A methionine sits on a helix of bacterial cytidine deaminase, flanked by a valine, a glutamine and an aspartate, with a pair of strands alongside. That patch was the site for a 63-residue helical minibinder.

The target sequence: MLINDKVLLQMANDARKNAYCPYSKFPVGAALLCSDGAVFTGVNVENAVNGLSICAERTAIFKAISEGHHDFVKLAVSCASDACRPCGACRQVIFEHAPEIEILMGNPDGSFVRTTIRDLLPEAFERPG

The starting binder: QSKNELIRLIERLIAEAERKGLAKVTYLRGLLRIVRRKRDAGEPVPREIVEAVMDLRREVEAA

The two are predicted to dock like this:
């Protein structure tokens, strides 16, 4: 049985409390669901050098890959904004590893907006058929 | 109280899932963190979290 969407979002929200974001002061949490039921969480980990900062979504994806998981079903993202959206760089990384993934964009009240990575990145780089 | 009982149940399920090599051990660990945080904050555990624990209990025990 796969995780309930509200539970997955709550895991992203709980993880968010561990964010390292002294520069933006904007904590983001992510929870990545794999097809075998494994869940990997991530948070933004910032650096004084902006190009070295890593977003919550990438943290979760890279952790899962390093543990041998490659089949991603759903990604929940939690932050203080309505419909918490991955940034553009994160969208391209998400598309690379899971072009069909569903994304739950969390609202502060615990509800969410459901979308897909294709909807968020309609002109993503793809290799022709 | 009931949050502490839930925490002890999740801890037992994690140990069993680890012995059985189940991928859902990561899911159980996430639920444990949420329940511990709710306990420490004096807040109720959302019903869907309790339901997820009970669903996972059935899966872990049946595995």
């Amino acid at each position: 049985m796969l995780i309930n969407d509200k539970v997955l979002l709550q895991m992203a929200n709980d993880a968010r409390k561990n964010a390292y974001c002294p520069y933006s002061k904007f904590p983001v949490g992510a929870a990545l669901l794999c097809s075998d039921g494994a869940v990997f969480t991530g948070v933004n980990v910032e650096n004084a050098v902006n190009g070295l900062s890593i977003c919550a979504e990438r943290t979760a994806i890279f952790k899962a890959i390093s543990e041998g998981h490659h089949d991603f079903v759903k990604l929940a993202v939690s932050c203080a904004s309505d419909a918490c959206r991955p940034c553009g760089a994160c969208r391209q990384v998400i598309f690379e590893h899971a072009p069909e993934i569903e994304i739950l964009m969390g609202n502060p009240d615990g509800s969410f907006v459901r979308t897909t990575i294709r909807d968020l990145l309609p002109e993503a780089f793809e290799r022709p058929g | 109280q009931s949050k502490n009982e839930l925490i002890r149940l999740i801890e037992r399920l994690i140990a069993e899932a680890e012995r059985k090599g189940l991928a859902k051990v990561t899911y159980l660990r996430g639920l444990l963190r949420i329940v511990r945080r709710k306990r420490d904050a004096g807040e109720p555990v959302p019903r869907e979290i309790v339901e997820a624990v009970m669903d996972l209990r059935r899966e872990v025990e049946a595995a």

The binder's second helix lay across that methionine, target M11, and reached the strand at V39, while its third helix covered target V7 and Q10. Every structure and every effect on binding described here came from a prediction model, and none from a laboratory measurement.

## Trial 1: Position 24

Against the starting design, the K24->Q variant roughly tied on predicted affinity. The lysine, on the binder's second helix, had hydrogen-bonded to the backbone of target M1 and rested against G37. Glutamine only leaned on M1, while binder A23 picked up target A38, perhaps in compensation. The start remained the working design.

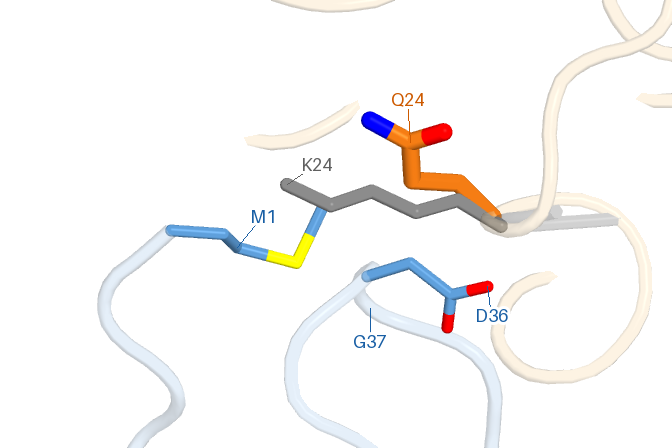
K24->Q near target M1, D36 and G37, with the old side chain gray, the new one orange and target residues blue. Here and below, any dashes link polar atoms that lie close in one sampled model; the description keeps to bonds found in a majority of the models.

## Trial 2: Position 23

The model said A23->N weakened the interface. Asparagine kept alanine's contact with target D36 and even added a hydrogen bond to it. The contacts did not explain the loss, and alanine stayed.

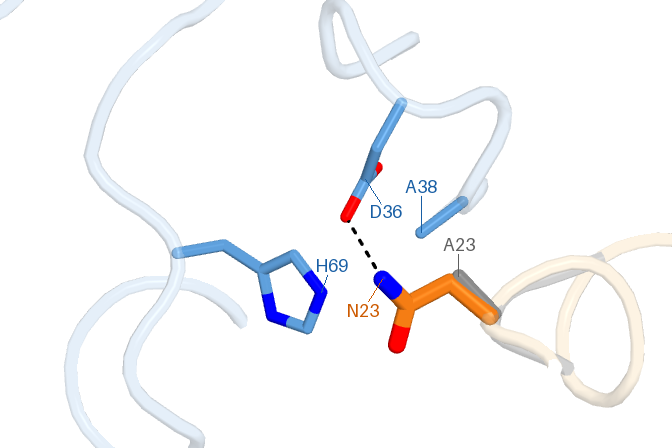
A23->N beside target D36, A38 and H69.

## Trial 3: Position 31

Seemingly, the L31->P variant's predicted affinity was far lower than the working design's. Leucine had lain against target M11, and with proline the model could not place the binder with confidence. Proline probably both disturbed the second helix and removed a hydrophobic partner for the methionine.

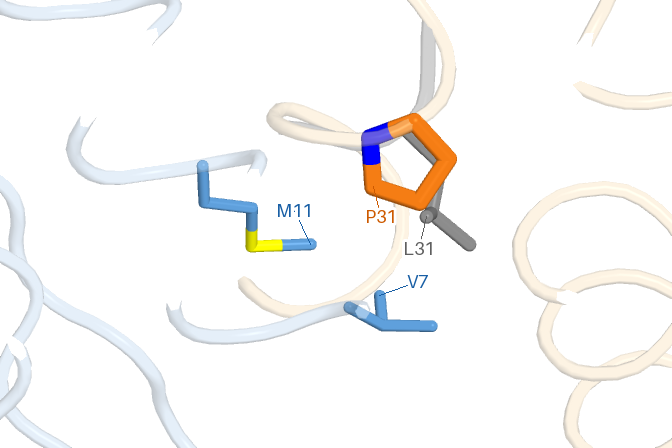
L31->P, laid onto the earlier design's pose, near target V7 and M11.

## Trial 4: Position 27

Y27->D rendered the binder less potent in the prediction. The tyrosine had stretched from the second helix across target I3, V7, M11 and V39. Aspartate kept only V39, adding a hydrogen bond to its backbone, and the binder's contacts with D36 and Q10 loosened. A charge was probably unwelcome in so greasy a patch.

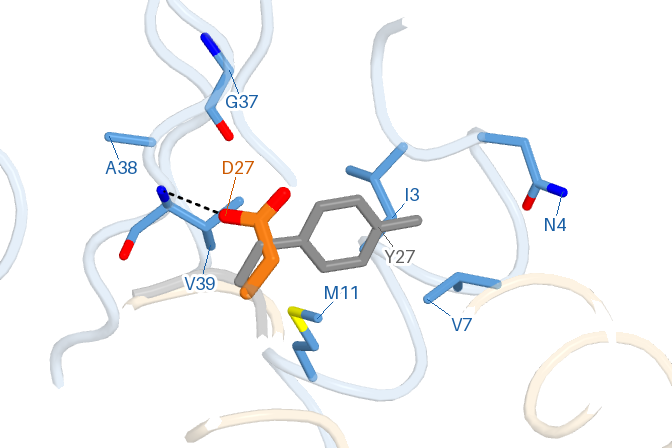
Y27->D among target I3, V7, M11 and V39.

## Trial 5: Position 27

Against the working design, the Y27->A variant won on predicted affinity and took its place. Alanine gave up target V7 and M11 but still touched I3 and V39, and binder K24 now hydrogen-bonded to the backbone of D36. Taken with the aspartate result, this suggested that a small, nonpolar side chain let the helix settle better.

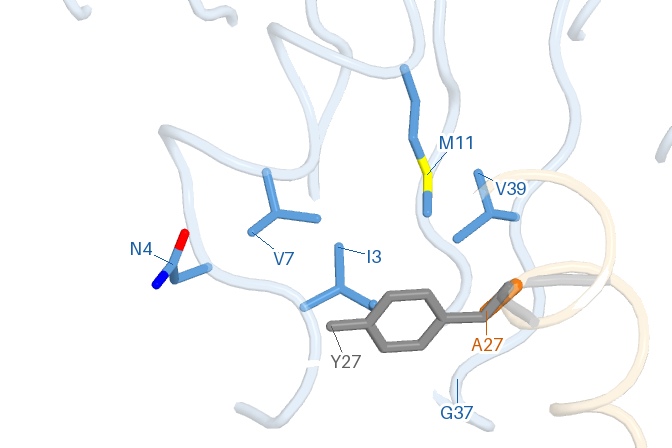
Y27->A among target I3, V7, M11 and V39.

## Trial 6: Position 48

The model said E48->A left the interface about as strong as before. The glutamate, on the third helix, had touched target V7 and hydrogen-bonded to Q10, whereas alanine only grazed that surface. New contacts elsewhere, including a hydrogen bond from binder R33 to target T41, may have covered the loss. Glutamate was retained.

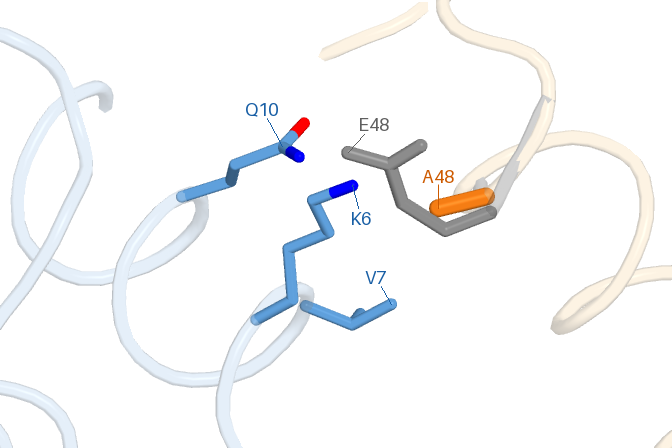
E48->A facing target K6, V7 and Q10.

## Trial 7: Position 49

The I49->Y variant's computed affinity came out far below the working design's. Like isoleucine, tyrosine lay against target V7 and Q10, and it added a hydrogen bond to Q10. However, binder A27 lost I3, and E48 left V7 for a salt bridge with K6. The larger ring may have pushed its neighbours out of place.

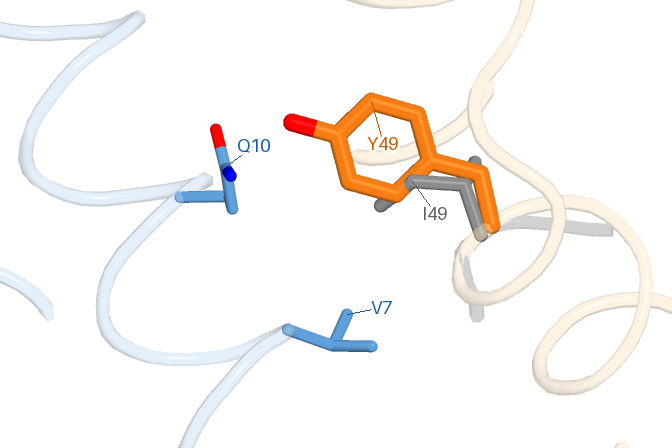
I49->Y against target V7 and Q10.

## Trial 8: Positions 24, 48 and 49

K24->Q + E48->D + I49->T made the binder a weaker predicted partner. Q24 had no lasting hold on the target, D48 traded V7 and Q10 for K6, and T49 hydrogen-bonded to Q10 without isoleucine's packing. Uncovering the hydrophobic V7 was a plausible cost, though no single replacement could be blamed.

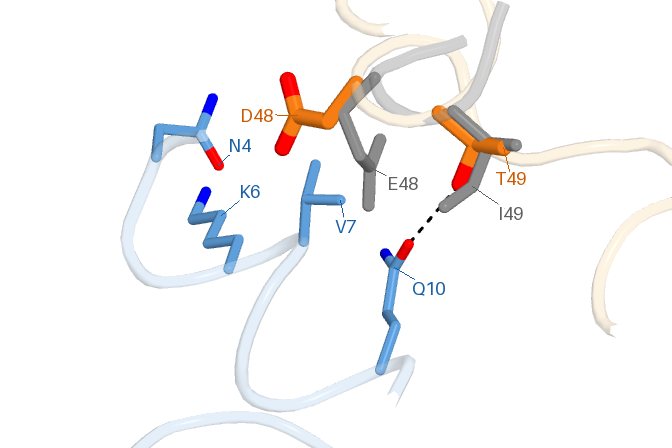
E48->D + I49->T near target K6, V7 and Q10.

## Trial 9: Position 23

Against the working design, the A23->L variant lost heavily on predicted affinity. Alanine had sat against target D36, while leucine left it and touched H69. Since asparagine had also fared worse, the space beside this loop probably suited only a small side chain.

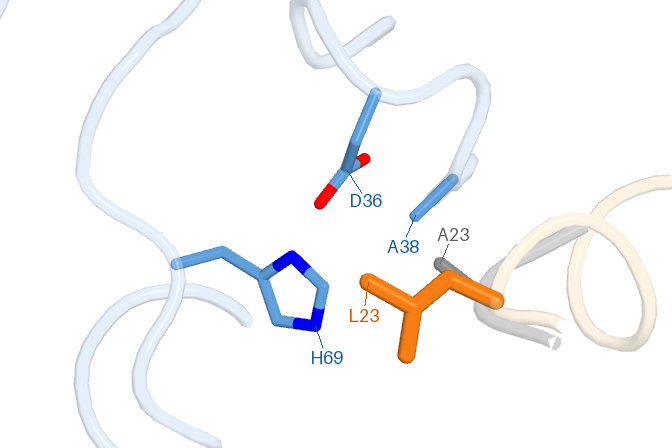
A23->L beside target D36, A38 and H69.

## Trial 10: Position 30

The model said G30->Y strengthened the interface, and this variant became the working design. Glycine, on the second helix, had scarcely reached target M11. Tyrosine spread over M11, V39, F40 and T41, hydrogen-bonding to T41 through both its side chain and its backbone. Binder R33 also gained a salt bridge with D14, although A27 lost its contacts. The new side chain apparently filled a vacancy between the target's helix and strand.

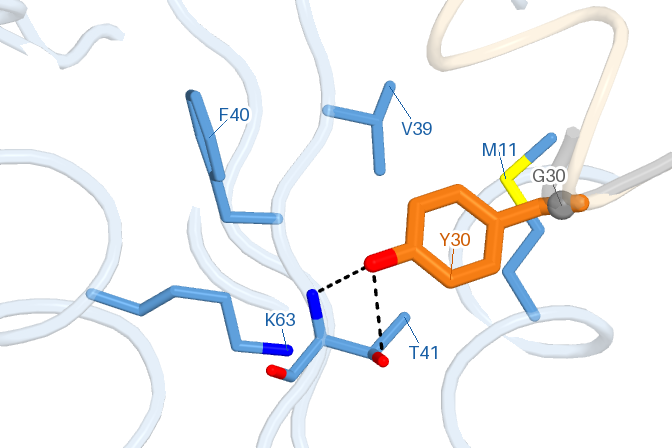
G30->Y by target M11, V39, F40 and T41.

## Trial 11: Positions 23, 31 and 49

With A23->I + L31->F + I49->R, modelled affinity was far lower than the working design's. The original residues had met target D36, M11, and V7 with Q10, respectively, but the variant yielded no reliable complex. Each replacement added bulk at a contact point, and their effects could not be separated.

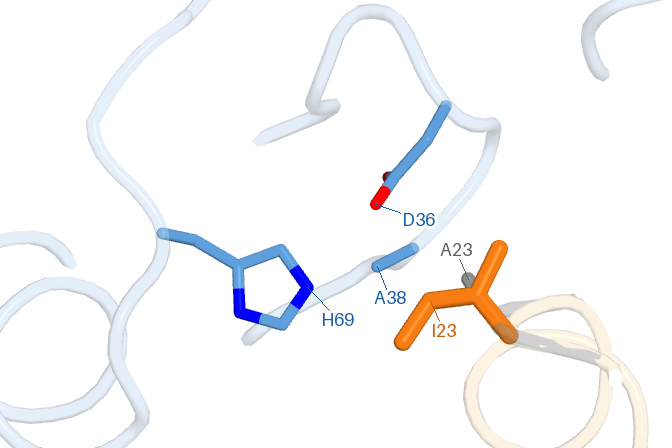
A23->I, with the variant laid onto the earlier design's pose, near target D36, A38 and H69.

## Trial 12: Position 24

K24->Q, now in a binder carrying A27 and Y30, reduced predicted potency. Lysine's hydrogen bond to the target M1 backbone and its contact with G37 vanished, and glutamine found no stable partner. The same replacement had tied in the first trial, so its effect seemed to depend on its surroundings.

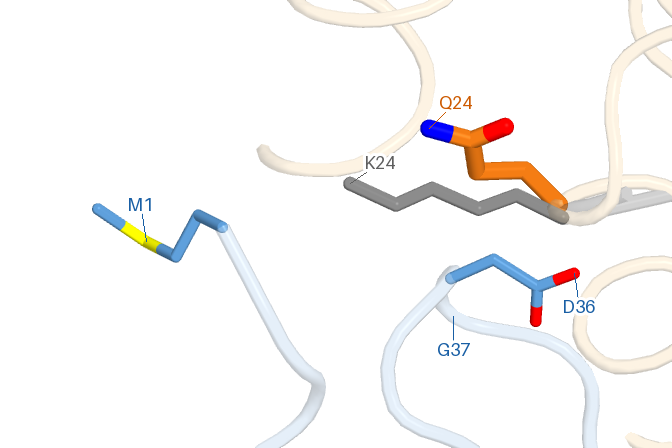
K24->Q near target M1, D36 and G37.

## Trial 13: Position 30

Against the working design, the Y30->E variant came out about even on predicted affinity. Glutamate let go of target V39 and F40 but kept M11 and a hydrogen bond to T41. Binder A27 regained I3 and V39, while R33 lost its salt bridge. Reaching M11 and T41 seemed to matter more than having a ring. Tyrosine stayed in the working design.

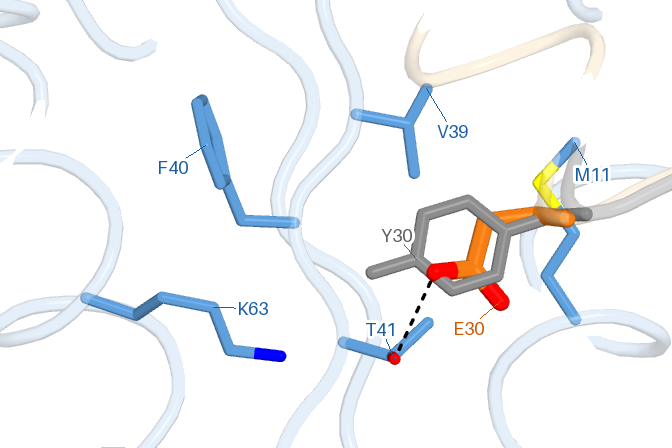
Y30->E by target M11, V39, F40 and T41.

## Trial 14: Position 50

The model said V50->T left the interface essentially intact. Neither residue made lasting contact with the target from this spot on the third helix, and threonine closely matches valine in shape. Valine was kept.

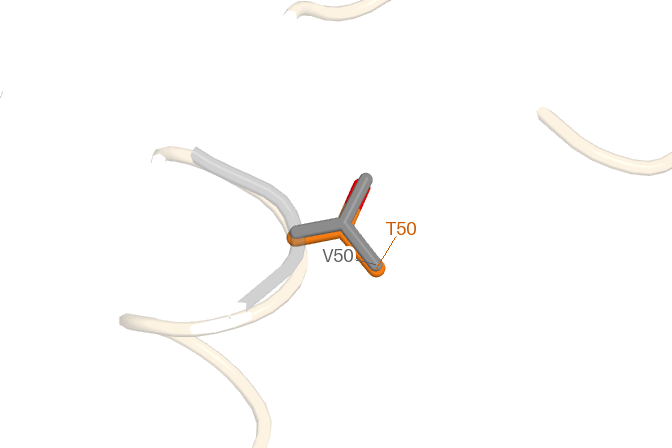
V50->T, with no target residue close enough to be drawn.

## Trial 15: Positions 24, 30 and 59

For K24->Q + Y30->E + E59->F, predicted affinity was higher than the working design's, and all three were carried forward. Q24 hydrogen-bonded to the backbone of target D36, where lysine had used M1. E30 held M11 and T41, and F59, on the third helix, lay against L2, where glutamate had touched M1. Binder A23 gained A38, and A27 recovered I3 and V39.

Phenylalanine against leucine was a natural hydrophobic pairing, and neither of the other replacements had helped alone. Still, E59->F was never tested by itself, so the gain belonged to the combination.

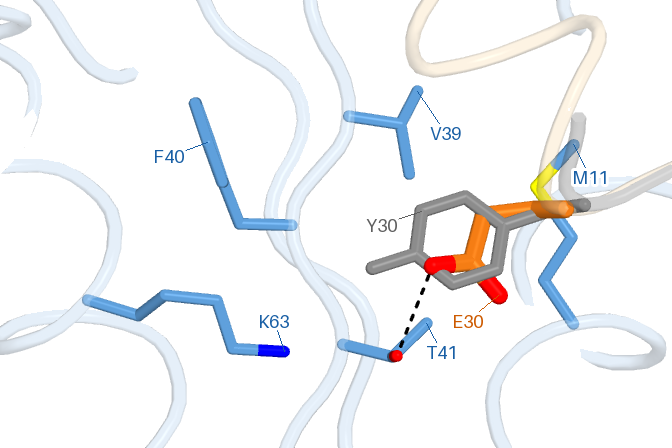
Y30->E, one of this trial's replacements, by target M11, V39, F40 and T41.

## Trial 16: Position 31

L31->D rendered the binder far less potent in the model. Where leucine had met target M11, aspartate left no trustworthy bound arrangement. Together with the proline result, this suggested that the position needed a hydrophobic side chain comfortable in a helix.

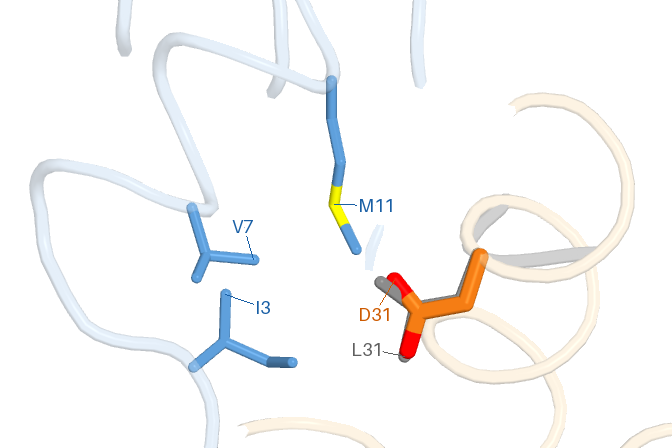
L31->D, laid onto the earlier design's pose, near target I3, V7 and M11.

## Trial 17: Position 26

Against the working design, the T26->I variant lost by a wide margin on predicted affinity. Threonine, on the second helix, had hydrogen-bonded to the backbone of target V39 and touched F40. Isoleucine pressed against A38, V39 and F40 but had no hydroxyl to offer, probably leaving a polar backbone group covered and unpaired.

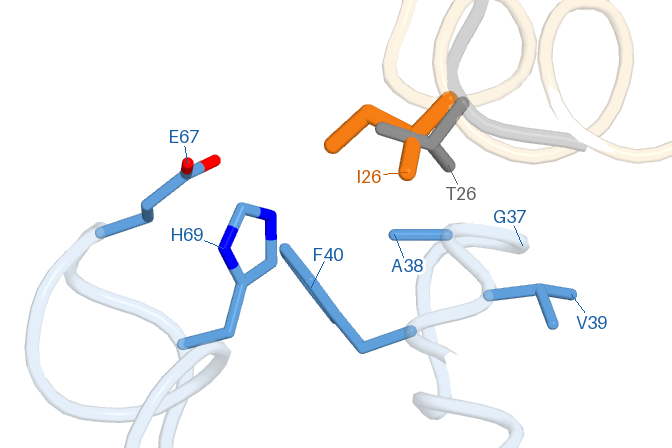
T26->I along target A38, V39 and F40.

## Trial 18: Positions 26, 48 and 56

The model said T26->R + E48->Y + L56->Y greatly weakened the interface. R26 kept target F40 and formed a salt bridge with E67, but dropped the hydrogen bond to V39. Y48 extended from K6 to V7 and Q10, hydrogen-bonding to the latter. Y56 moved from L2 to M1 and I3, and binder F59 lost L2 as well. The missing V39 bond and the uncovered L2 were both suspects, but neither was isolated.

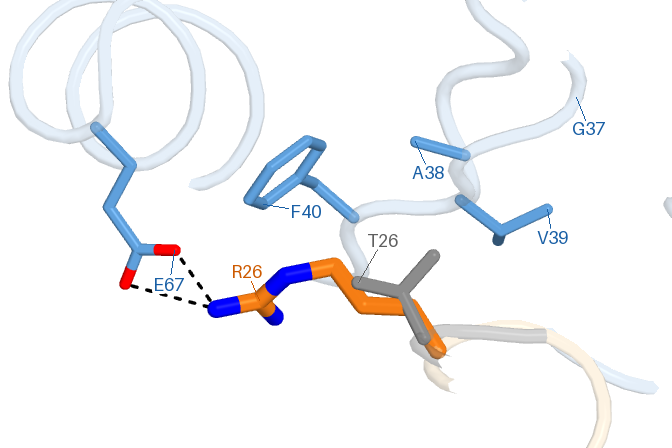
T26->R near target V39, F40 and E67.

## Trial 19: Position 26

The T26->L variant's expected affinity was lower than the working design's. Leucine touched target A38 and F40 but made no hydrogen bond to V39. Every replacement at this position had lost that bond, which pointed to threonine's hydroxyl as the useful feature.

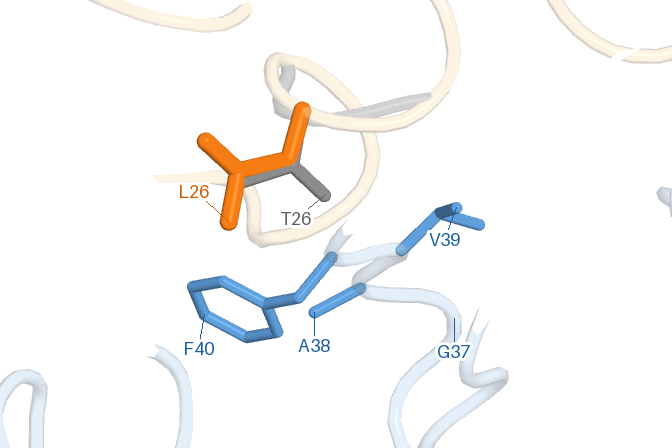
T26->L along target A38, V39 and F40.

## What the target wants

The best design overall came from trial 15 and differed from the start by K24->Q + Y27->A + G30->E + E59->F. Its predicted binding was far stronger than the start's, and its interface was modelled with confidence.

The final binder: QSKNELIRLIERLIAEAERKGLAQVTALRELLRIVRRKRDAGEPVPREIVEAVMDLRRFVEAA

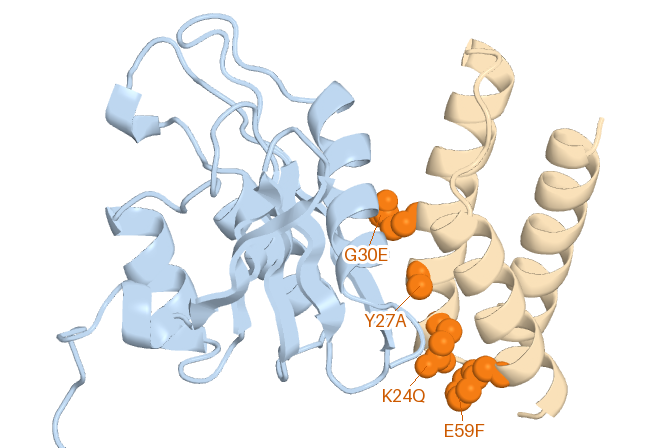
The final complex, with the target pale blue, the binder pale orange and side chains that differ from the start as orange spheres.

The predictions favored a second helix fitted closely to the target. That meant alanine at binder position 23 beside target D36, alanine at 27 against I3 and V39, and threonine at 26 to hydrogen-bond with the V39 backbone. They favored leucine at 31 against M11 and, at 30, a side chain able to touch M11 and hydrogen-bond to T41, as tyrosine and glutamate both did.

On the third helix, they favored isoleucine at 49 over target V7 and Q10. Binder L56 and F59 against target L2, and Q24 at the D36 backbone, belonged to the best combination, though their separate worth was unsettled. Binder I34 on M11 and the salt bridge from R37 to D14 were never varied, while positions 48 and 50 each tolerated a single replacement.

The predictions argued against bulk at 23 or 49, aspartate at 27 or 31, proline at 31, and trading the hydroxyl at 26 for more hydrophobic surface. An added hydrogen bond seemed to count for little when the side chain did not fit its place.